The target is a single cache domain-containing protein from Plasticicumulans, with this sequence: MKAVKFLSALMTSTVLAFSMVSAAHAWSTEKEARTLLKDAETYIQEKGQEAALAEFSKNPGPFVRNDLYVFALDEKGNYLASGADSRLIGKPIMAADAAGNPVGPRILEVANKSPAGGDVEYMWLNRSVNKVQKKVSHVKRVGDIVIGVGNYLPNN

The starting design is a 67-residue minibinder: DEEIFEKVFPKIKKEIDKHYPKGIDEDQLTSVVLKSFIKAGLDIDDPEEAKLLPKLMKKTLKYIKSQ

Modelled complex:
Amino acid sequence: MKAVKFLSALMTSTVLAFSMVSAAHAWSTEKEARTLLKDAETYIQEKGQEAALAEFSKNPGPFVRNDLYVFALDEKGNYLASGADSRLIGKPIMAADAAGNPVGPRILEVANKSPAGGDVEYMWLNRSVNKVQKKVSHVKRVGDIVIGVGNYLPNN
Amino acid sequence: DEEIFEKVFPKIKKEIDKHYPKGIDEDQLTSVVLKSFIKAGLDIDDPEEAKLLPKLMKKTLKYIKSQ
Repeated sequence: MKAVKFLSALMTSTVLAFSMVSAAHAWSTEKEARTLLKDAETYIQEKGQEAALAEFSKNPGPFVRNDLYVFALDEKGNYLASGADSRLIGKPIMAADAAGNPVGPRILEVANKSPAGGDVEYMWLNRSVNKVQKKVSHVKRVGDIVIGVGNYLPNN
Repeated sequence: DEEIFEKVFPKIKKEIDKHYPKGIDEDQLTSVVLKSFIKAGLDIDDPEEAKLLPKLMKKTLKYIKSQ
């Protein structure tokens, strides 16, 4: 029954390839964002903060995956690293709510509230589809810095 | 800063008046401001340009509340 097993494996491979193409057509999932955040934390633990911050800021690089990238903030809410654009380094995060309050202080508060960190929502540009969408950033403290990865939610 | 703000903000007001005559929620307000900023050729990843975003948000909310 080798032909039946071979056909089943081929059909499974075809379905997986087709599903993978469909899943990668727009933007990344929450699970993928949380995985990248965990990988970033592990990289800090294994390679040290300085090496990690340099790696996070490379675009293209191992910490830029589809529409996902890692950002890092100091205790004042200024960028230490960004996979979006290295020009941000040394500047405060300027994403803001409708009242014009920058989200940096809220990110720091959420990341510092528990060892697991937390989530912060705000509107931002999804460059992979060139649309303004709601972004959920998963943020946590690692040593003296806060790291985050945000995924986008579908528009209504 | 002031010159760019005066160029972009009237377009934000026009967009709100045209597409949200019944009212606008917080996500819609933020989206209009971001879209107008980007359409004006400004870069949300350039810190000198992006610093205008909180100001545009605040002014837009004030405009909505004054109606």

All structures and changes in binding described here are a computer model's predictions rather than experimental observations.

The binder's second helix lies across the target's strand residues M123, W124, L125 and V132, and its D27 forms a salt bridge with the target's K134. In the following loop, the binder's D43, D45 and D46 face the target's R87 and R127. The third helix runs along a target loop, touching M94, A96, A99 and G100. Every swap is made in the binder, and each variant is built from and compared with the current lead, the best design so far.

What happens when the acidic loop residue D43 becomes neutral, in D43Q?

Computed binding goes down sharply. D43 forms salt bridges with the target's R87 and R127, although it also lies near the like-charged D85. The variant cannot be placed reliably on the target. Glutamine has no charge to offer the arginines, which may explain the loss.

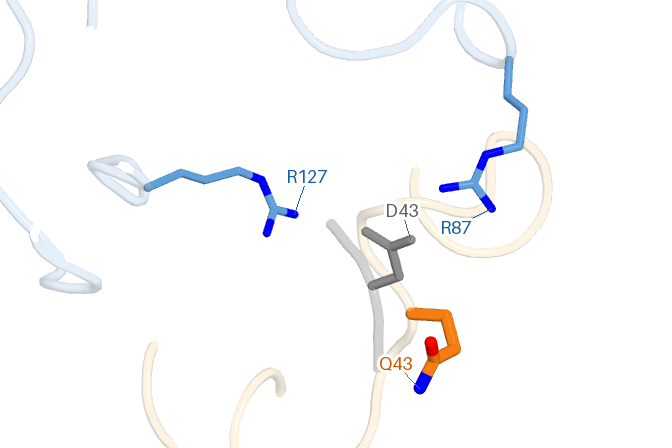
D43Q overlaid on the earlier design's pose near the target's R87 and R127, with the old side chain gray, the new one orange and target residues blue. Each close-up shows one of several predicted models, with close polar atoms joined by dashes; a bond that most other predictions lack is treated as absent in the text.

How does M57L, in the third helix, fare?

It is superior by the score. Methionine touches only the target's G100, whereas leucine reaches A96 and A98 as well. A branched, nonpolar side chain seems to fit snugly against this loop of small residues. The M57L variant becomes the current lead.

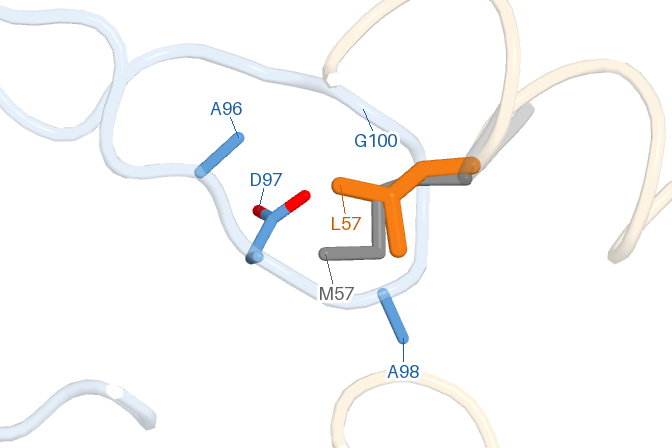
M57L beside the target's A96, D97, A98 and G100.

What does A50G do, earlier in the same helix?

It scores far below the current lead. Alanine's methyl group rests on the target's M94, which glycine hardly reaches, and the binder's D45 also stops packing against the target's D85. Glycine tends to destabilize helices, so the cost may involve both packing and helix stability.

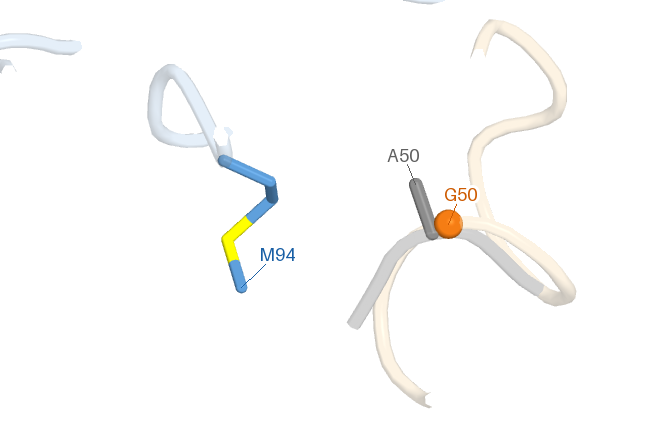
A50G next to the target's M94.

What follows from reversing a charge in the second helix with K35E?

The swap is predicted to be very harmful. Both lysine and glutamate lie against the target's V132, so the contacts do not explain the drop. One possibility is that more negative charge is unwelcome so near the binder's acidic loop.

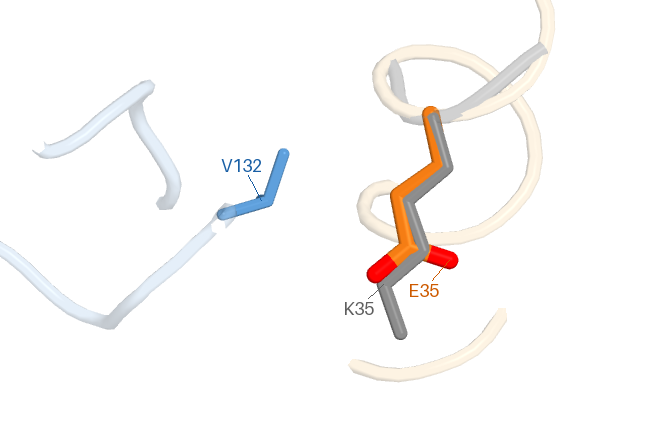
K35E next to the target's V132.

How does the loop respond to a longer acid, D45E?

Computed binding falls steeply. Glutamate keeps the salt bridge to the target's R127 and packs against that arginine instead of D85. Elsewhere, the binder's D46 and P47 lose the target's R87, and its P54 loses M94. The extra carbon appears to shift the loop and the helix after it.

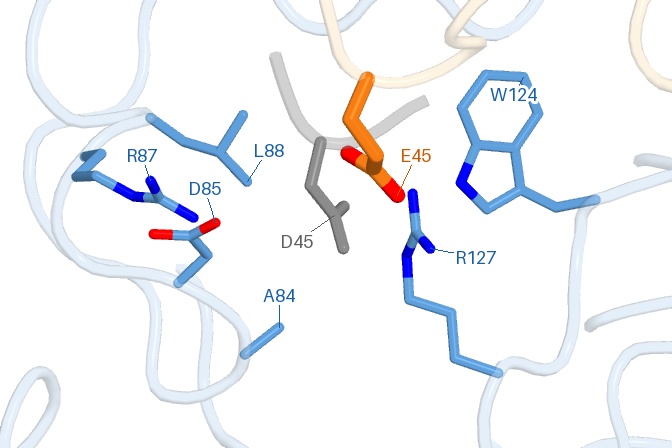
D45E among the target's D85, R87, L88, W124 and R127.

What if D45E is joined by T30S and P54M, one in each flanking helix?

This variant is far inferior by the score, and its position on the target is uncertain. In the current lead, T30 touches the target's M123, while P54 touches M94 and G100. D45E is costly alone and could account for the result, so little can be said about the other swaps.

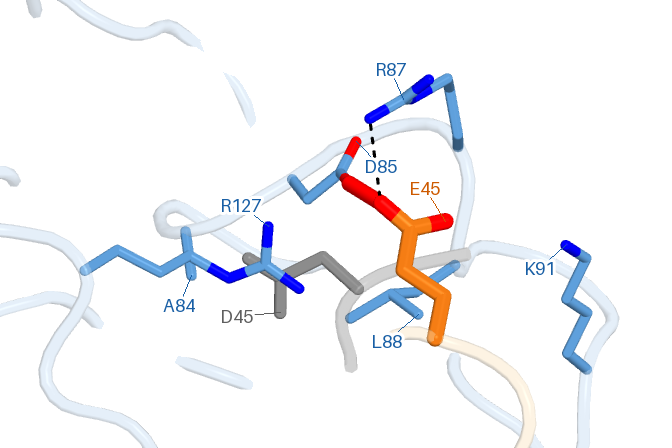
D45E with the target's D85, R87, L88, K91 and R127.

What is the effect of putting proline in the loop, with I44P?

It scores well below the current lead. Proline still touches the target's W124 and L125, as isoleucine does, but the binder's D45 moves away from the target's D85. Proline may reshape the loop, though these contacts give no clear reason for so large a drop.

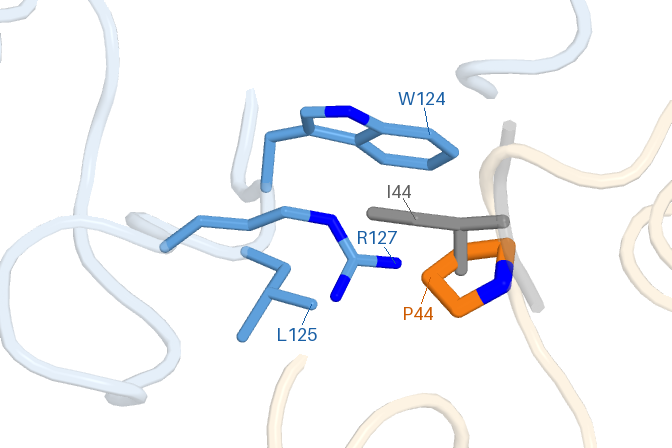
I44P beside the target's W124, L125 and R127.

How does an aromatic ring in the third helix, L53Y, compare?

It is predicted to be harmless, scoring about level. Tyrosine takes over leucine's contact with the target's W124. However, the binder's L34, I44 and L57 lose the target's M123, L125 and A98, respectively. The ring seems to fit at some expense to its neighbors, and the current lead keeps L53.

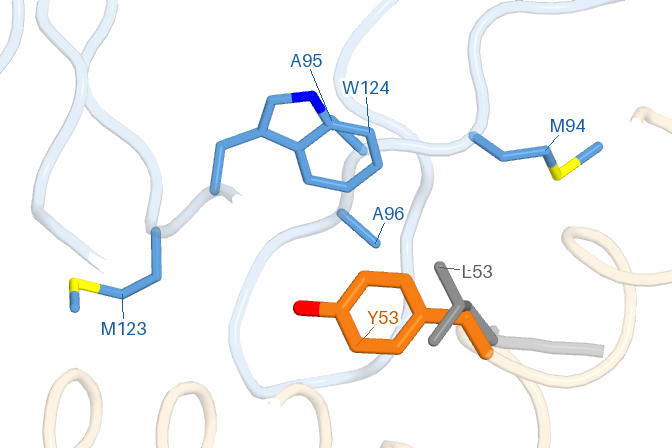
L53Y near the target's M94, A96, M123 and W124.

What comes of combining S31T in the second helix with D45E and L57Q?

Computed binding goes down a long way. T31 packs against the target's V132, which serine only grazes, and E45 again pairs with R127. Q57 keeps the target's A96 and hydrogen-bonds to the backbone of D97, but gives up leucine's contacts with A98 and G100. With D45E present, the loss cannot be pinned on either of the other swaps.

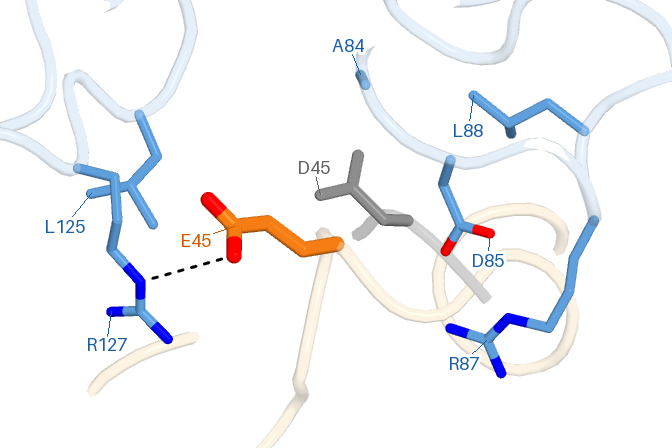
D45E among the target's D85, R87, L88, L125 and R127.

How do E26D in the second helix, I44P and L57M perform together?

They are much inferior by the score. D26 retains the target's A98 and P44 retains W124 and L125, while the binder's D45 again leaves the target's D85. M57 touches only the target's G100, giving up A96 and A98. Proline at 44 and methionine at 57 each score below the lead's residue in single comparisons, so E26D need not be responsible.

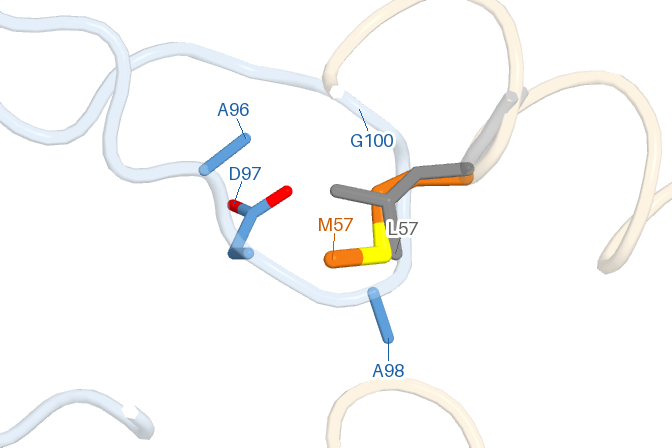
L57M beside the target's A96, D97, A98 and G100.

What about three aromatic side chains, from D27Y, I44F and P54H?

The combination is predicted to be very harmful. Y27 keeps the target's M123 and reaches Q133 and N155, but loses the salt bridge to K134. F44 keeps the target's W124 and trades L125 for R127. H54 hydrogen-bonds to the backbone of the target's M94 and packs on M94, A96 and P102.

The second helix also shifts, with the binder's T30 and L34 both leaving the target's M123. The new contacts apparently do not make up for these disturbances, though no swap is isolated.

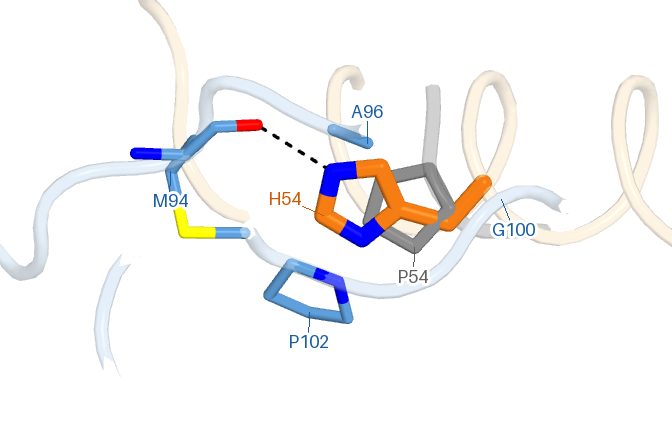
P54H with the target's M94, A96, G100 and P102.

Where do D43E, P47Q and L53W leave the design?

They put it far below the current lead by the score, with no dependable placement on the target. E43 keeps the charge that pairs with the target's arginines but lengthens its reach. Q47 replaces a proline that starts the third helix against the target's R87 and K91, and W53 adds bulk facing W124. Any of these could upset the fit.

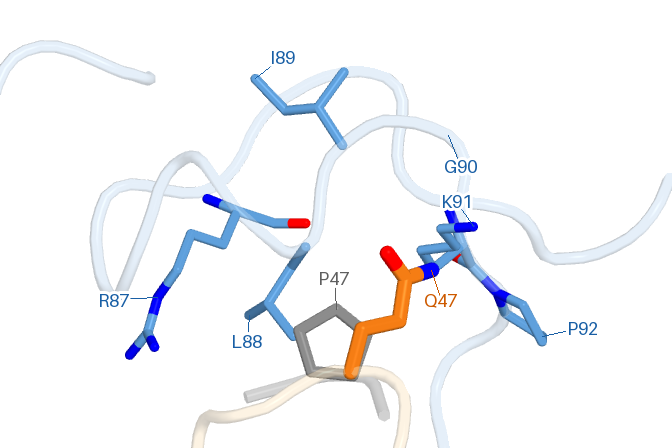
P47Q overlaid on the earlier design's pose, near the target's R87, L88, K91 and P92.

What does the nonpolar swap E26I do near the start of the second helix?

Computed binding drops sharply, and the model finds no convincing arrangement for the complex. E26 touches only the target's A98, a contact that does not explain such sensitivity. An acid near a helix's beginning often stabilizes it, and isoleucine may remove that support.

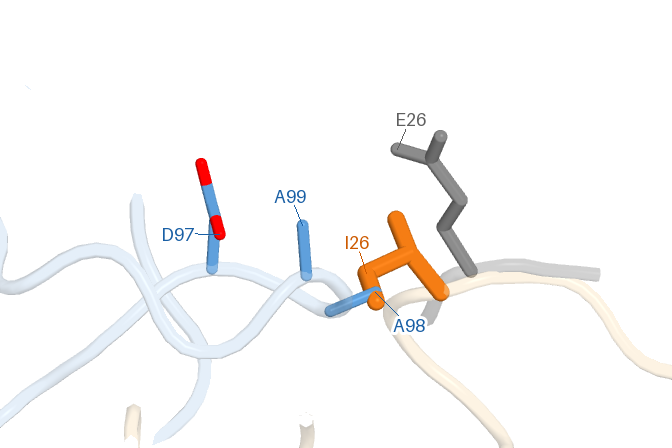
E26I overlaid on the earlier design's pose, beside the target's D97, A98 and A99.

What results from D27Y, L29Q and D43F together?

The variant is greatly inferior by the score and cannot be positioned with confidence. L29 only brushes the target's A98, but the other swaps remove acids that pair with the target's K134, R87 and R127. Losing those salt bridges is a plausible cause, consistent with D43Q.

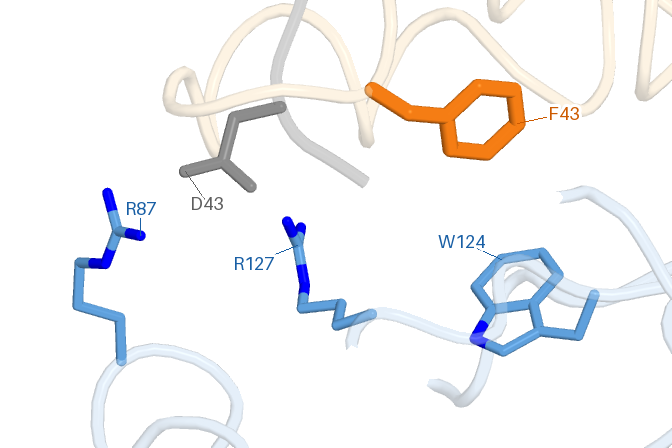
D43F overlaid on the earlier design's pose, near the target's R87, W124 and R127.

How does the third helix take A50K, L53Y and L57K?

The set is predicted to be very harmful, leaving the binding geometry unresolved. L53Y is harmless alone, so suspicion falls on the lysines. They put long, charged side chains where A50 meets the target's M94 and where L57 meets A96, A98 and G100, surfaces that probably prefer nonpolar partners.

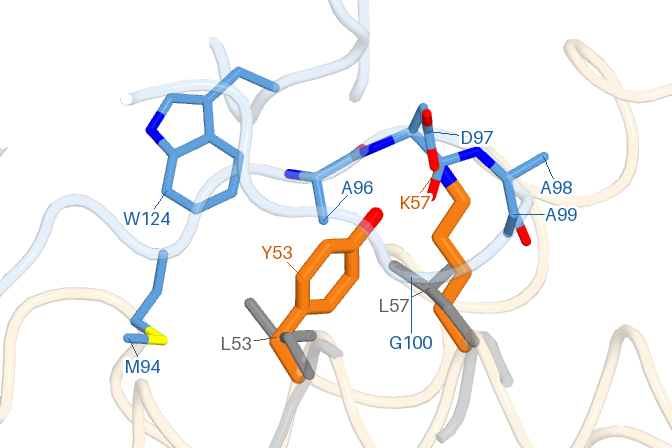
L57K and L53Y overlaid on the earlier design's pose, near the target's M94, A96, A98, G100 and W124.

What happens when I44P is combined with P54H and L61Y in the third helix?

Computed binding goes up. H54 packs on the target's M94 and A96 and hydrogen-bonds to the M94 backbone, which proline cannot do. Y61 covers the target's A98 as well as A99, where leucine reaches only A99. P44 keeps the target's W124 but loses L125. The binder's L34 loses the target's M123, its D43 loses the R87 salt bridge, and its D45 moves away from the like-charged D85.

Because I44P is harmful alone, the gain probably depends on H54, Y61 or both. All three swaps carry forward into the current lead.

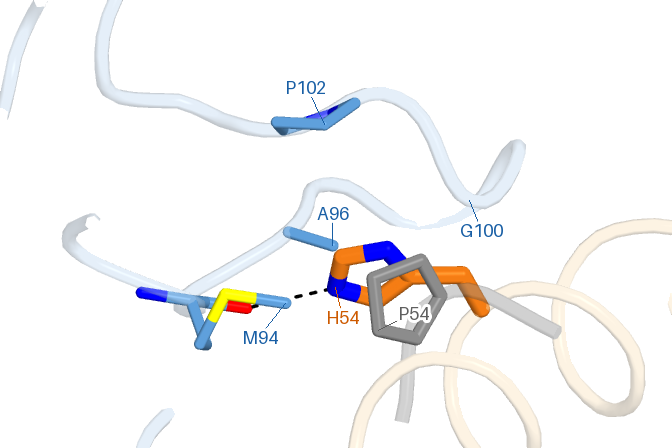
P54H with the target's M94, A96, G100 and P102.

How does this design respond to K35Q, P44I and K58E?

The variant scores below the current lead. Q35 still touches the target's V132, and I44 regains L125. However, E58 loses the hydrogen bond that K58, in the third helix, makes to the backbone of the target's G100. The binder's D43 also loses its salt bridge to the target's R127, and its D45 is again near D85. These polar changes may outweigh the recovered packing.

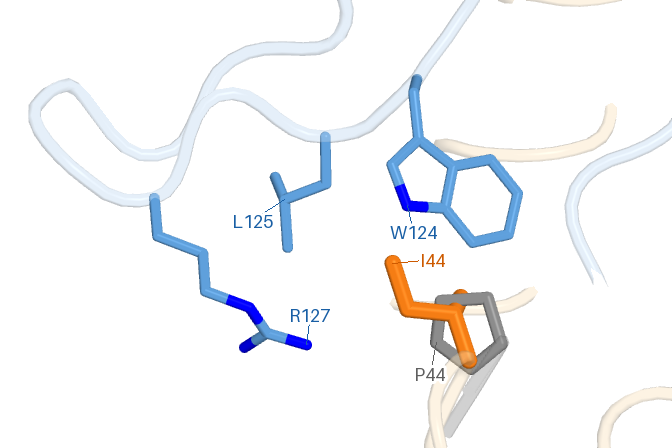
P44I beside the target's W124, L125 and R127.

What does a small branched residue do in the loop, with P44V?

It is predicted to be harmless, with essentially unchanged computed binding. Valine touches the target's W124 as proline does, and the binder's L34 regains the target's M123. In this setting, either compact nonpolar residue seems adequate. The current lead keeps P44.

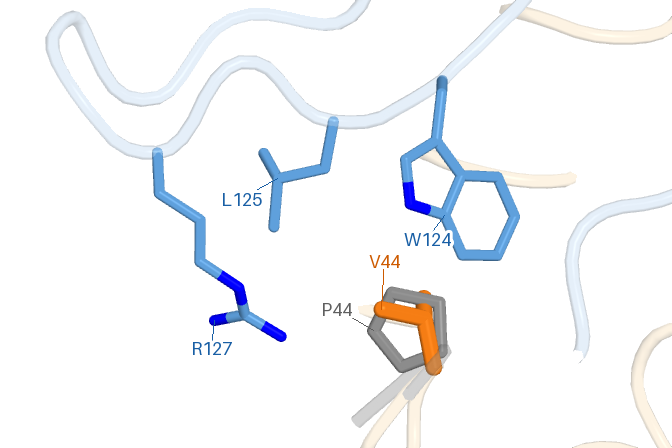
P44V beside the target's W124, L125 and R127.

What is the outcome of L34F, D45L and K58H?

The variant is far inferior by the score. F34 keeps the target's V132 but loses W124. L45 packs on the target's L88 and W124 but cannot bridge to R127, and H58 loses the hydrogen bond to G100. The binder's K35, L53 and Y61 each lose a contact too. The damage is widespread and cannot be assigned to one swap.

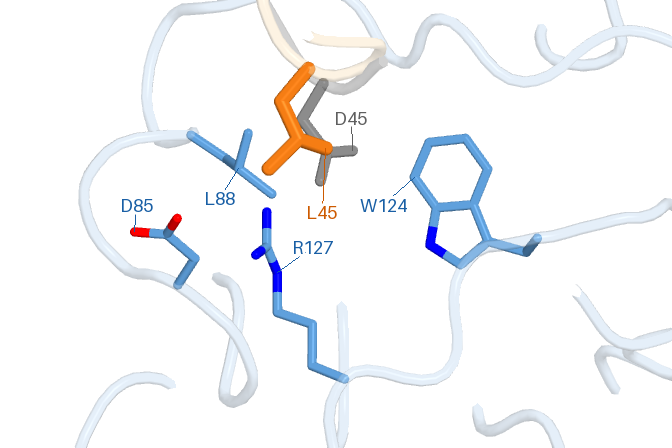
D45L among the target's D85, L88, W124 and R127.

Which design comes out best overall?

It carries I44P, P54H, M57L and L61Y, scores far above the starting design and has a confidently predicted interface. Its sequence is: DEEIFEKVFPKIKKEIDKHYPKGIDEDQLTSVVLKSFIKAGLDPDDPEEAKLLHKLLKKTYKYIKSQ

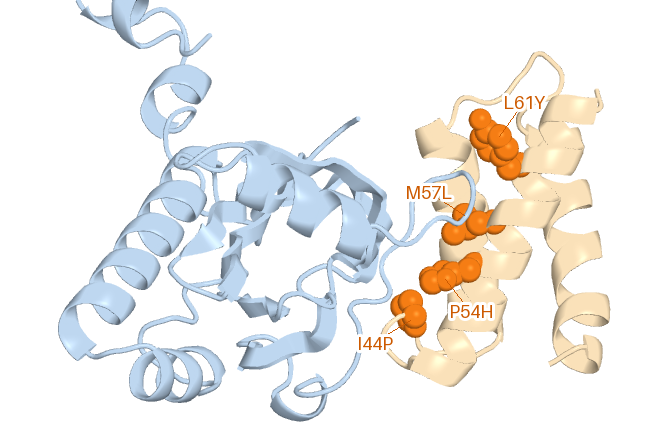
The final complex, with the target pale blue, the binder pale orange and the side chains that differ from the start as orange spheres.

What does this target want from a binder?

The predictions favor short acids at binder positions 43 and 45, facing the target's R127. The best design also pairs D27 with the target's K134. Its T30, L34, I38 and L53 cover the target's strands around M123, W124, L125 and V132. Proline or valine serves at 44 once H54 and Y61 are present.

Along the target's loop from M94 to G100, the predictions favor alanine at binder position 50 and leucine at 57. H54 and K58 supply hydrogen bonds to the target's backbone and Y61 covers A98 and A99, although none of these three is tested alone.

The predictions argue against neutralizing D43, lengthening D45, and placing glycine at 50, glutamate at 35 or isoleucine at 26. Lysines at 50 and 57 together, and combinations that trade salt bridges for bulky nonpolar side chains, also score poorly.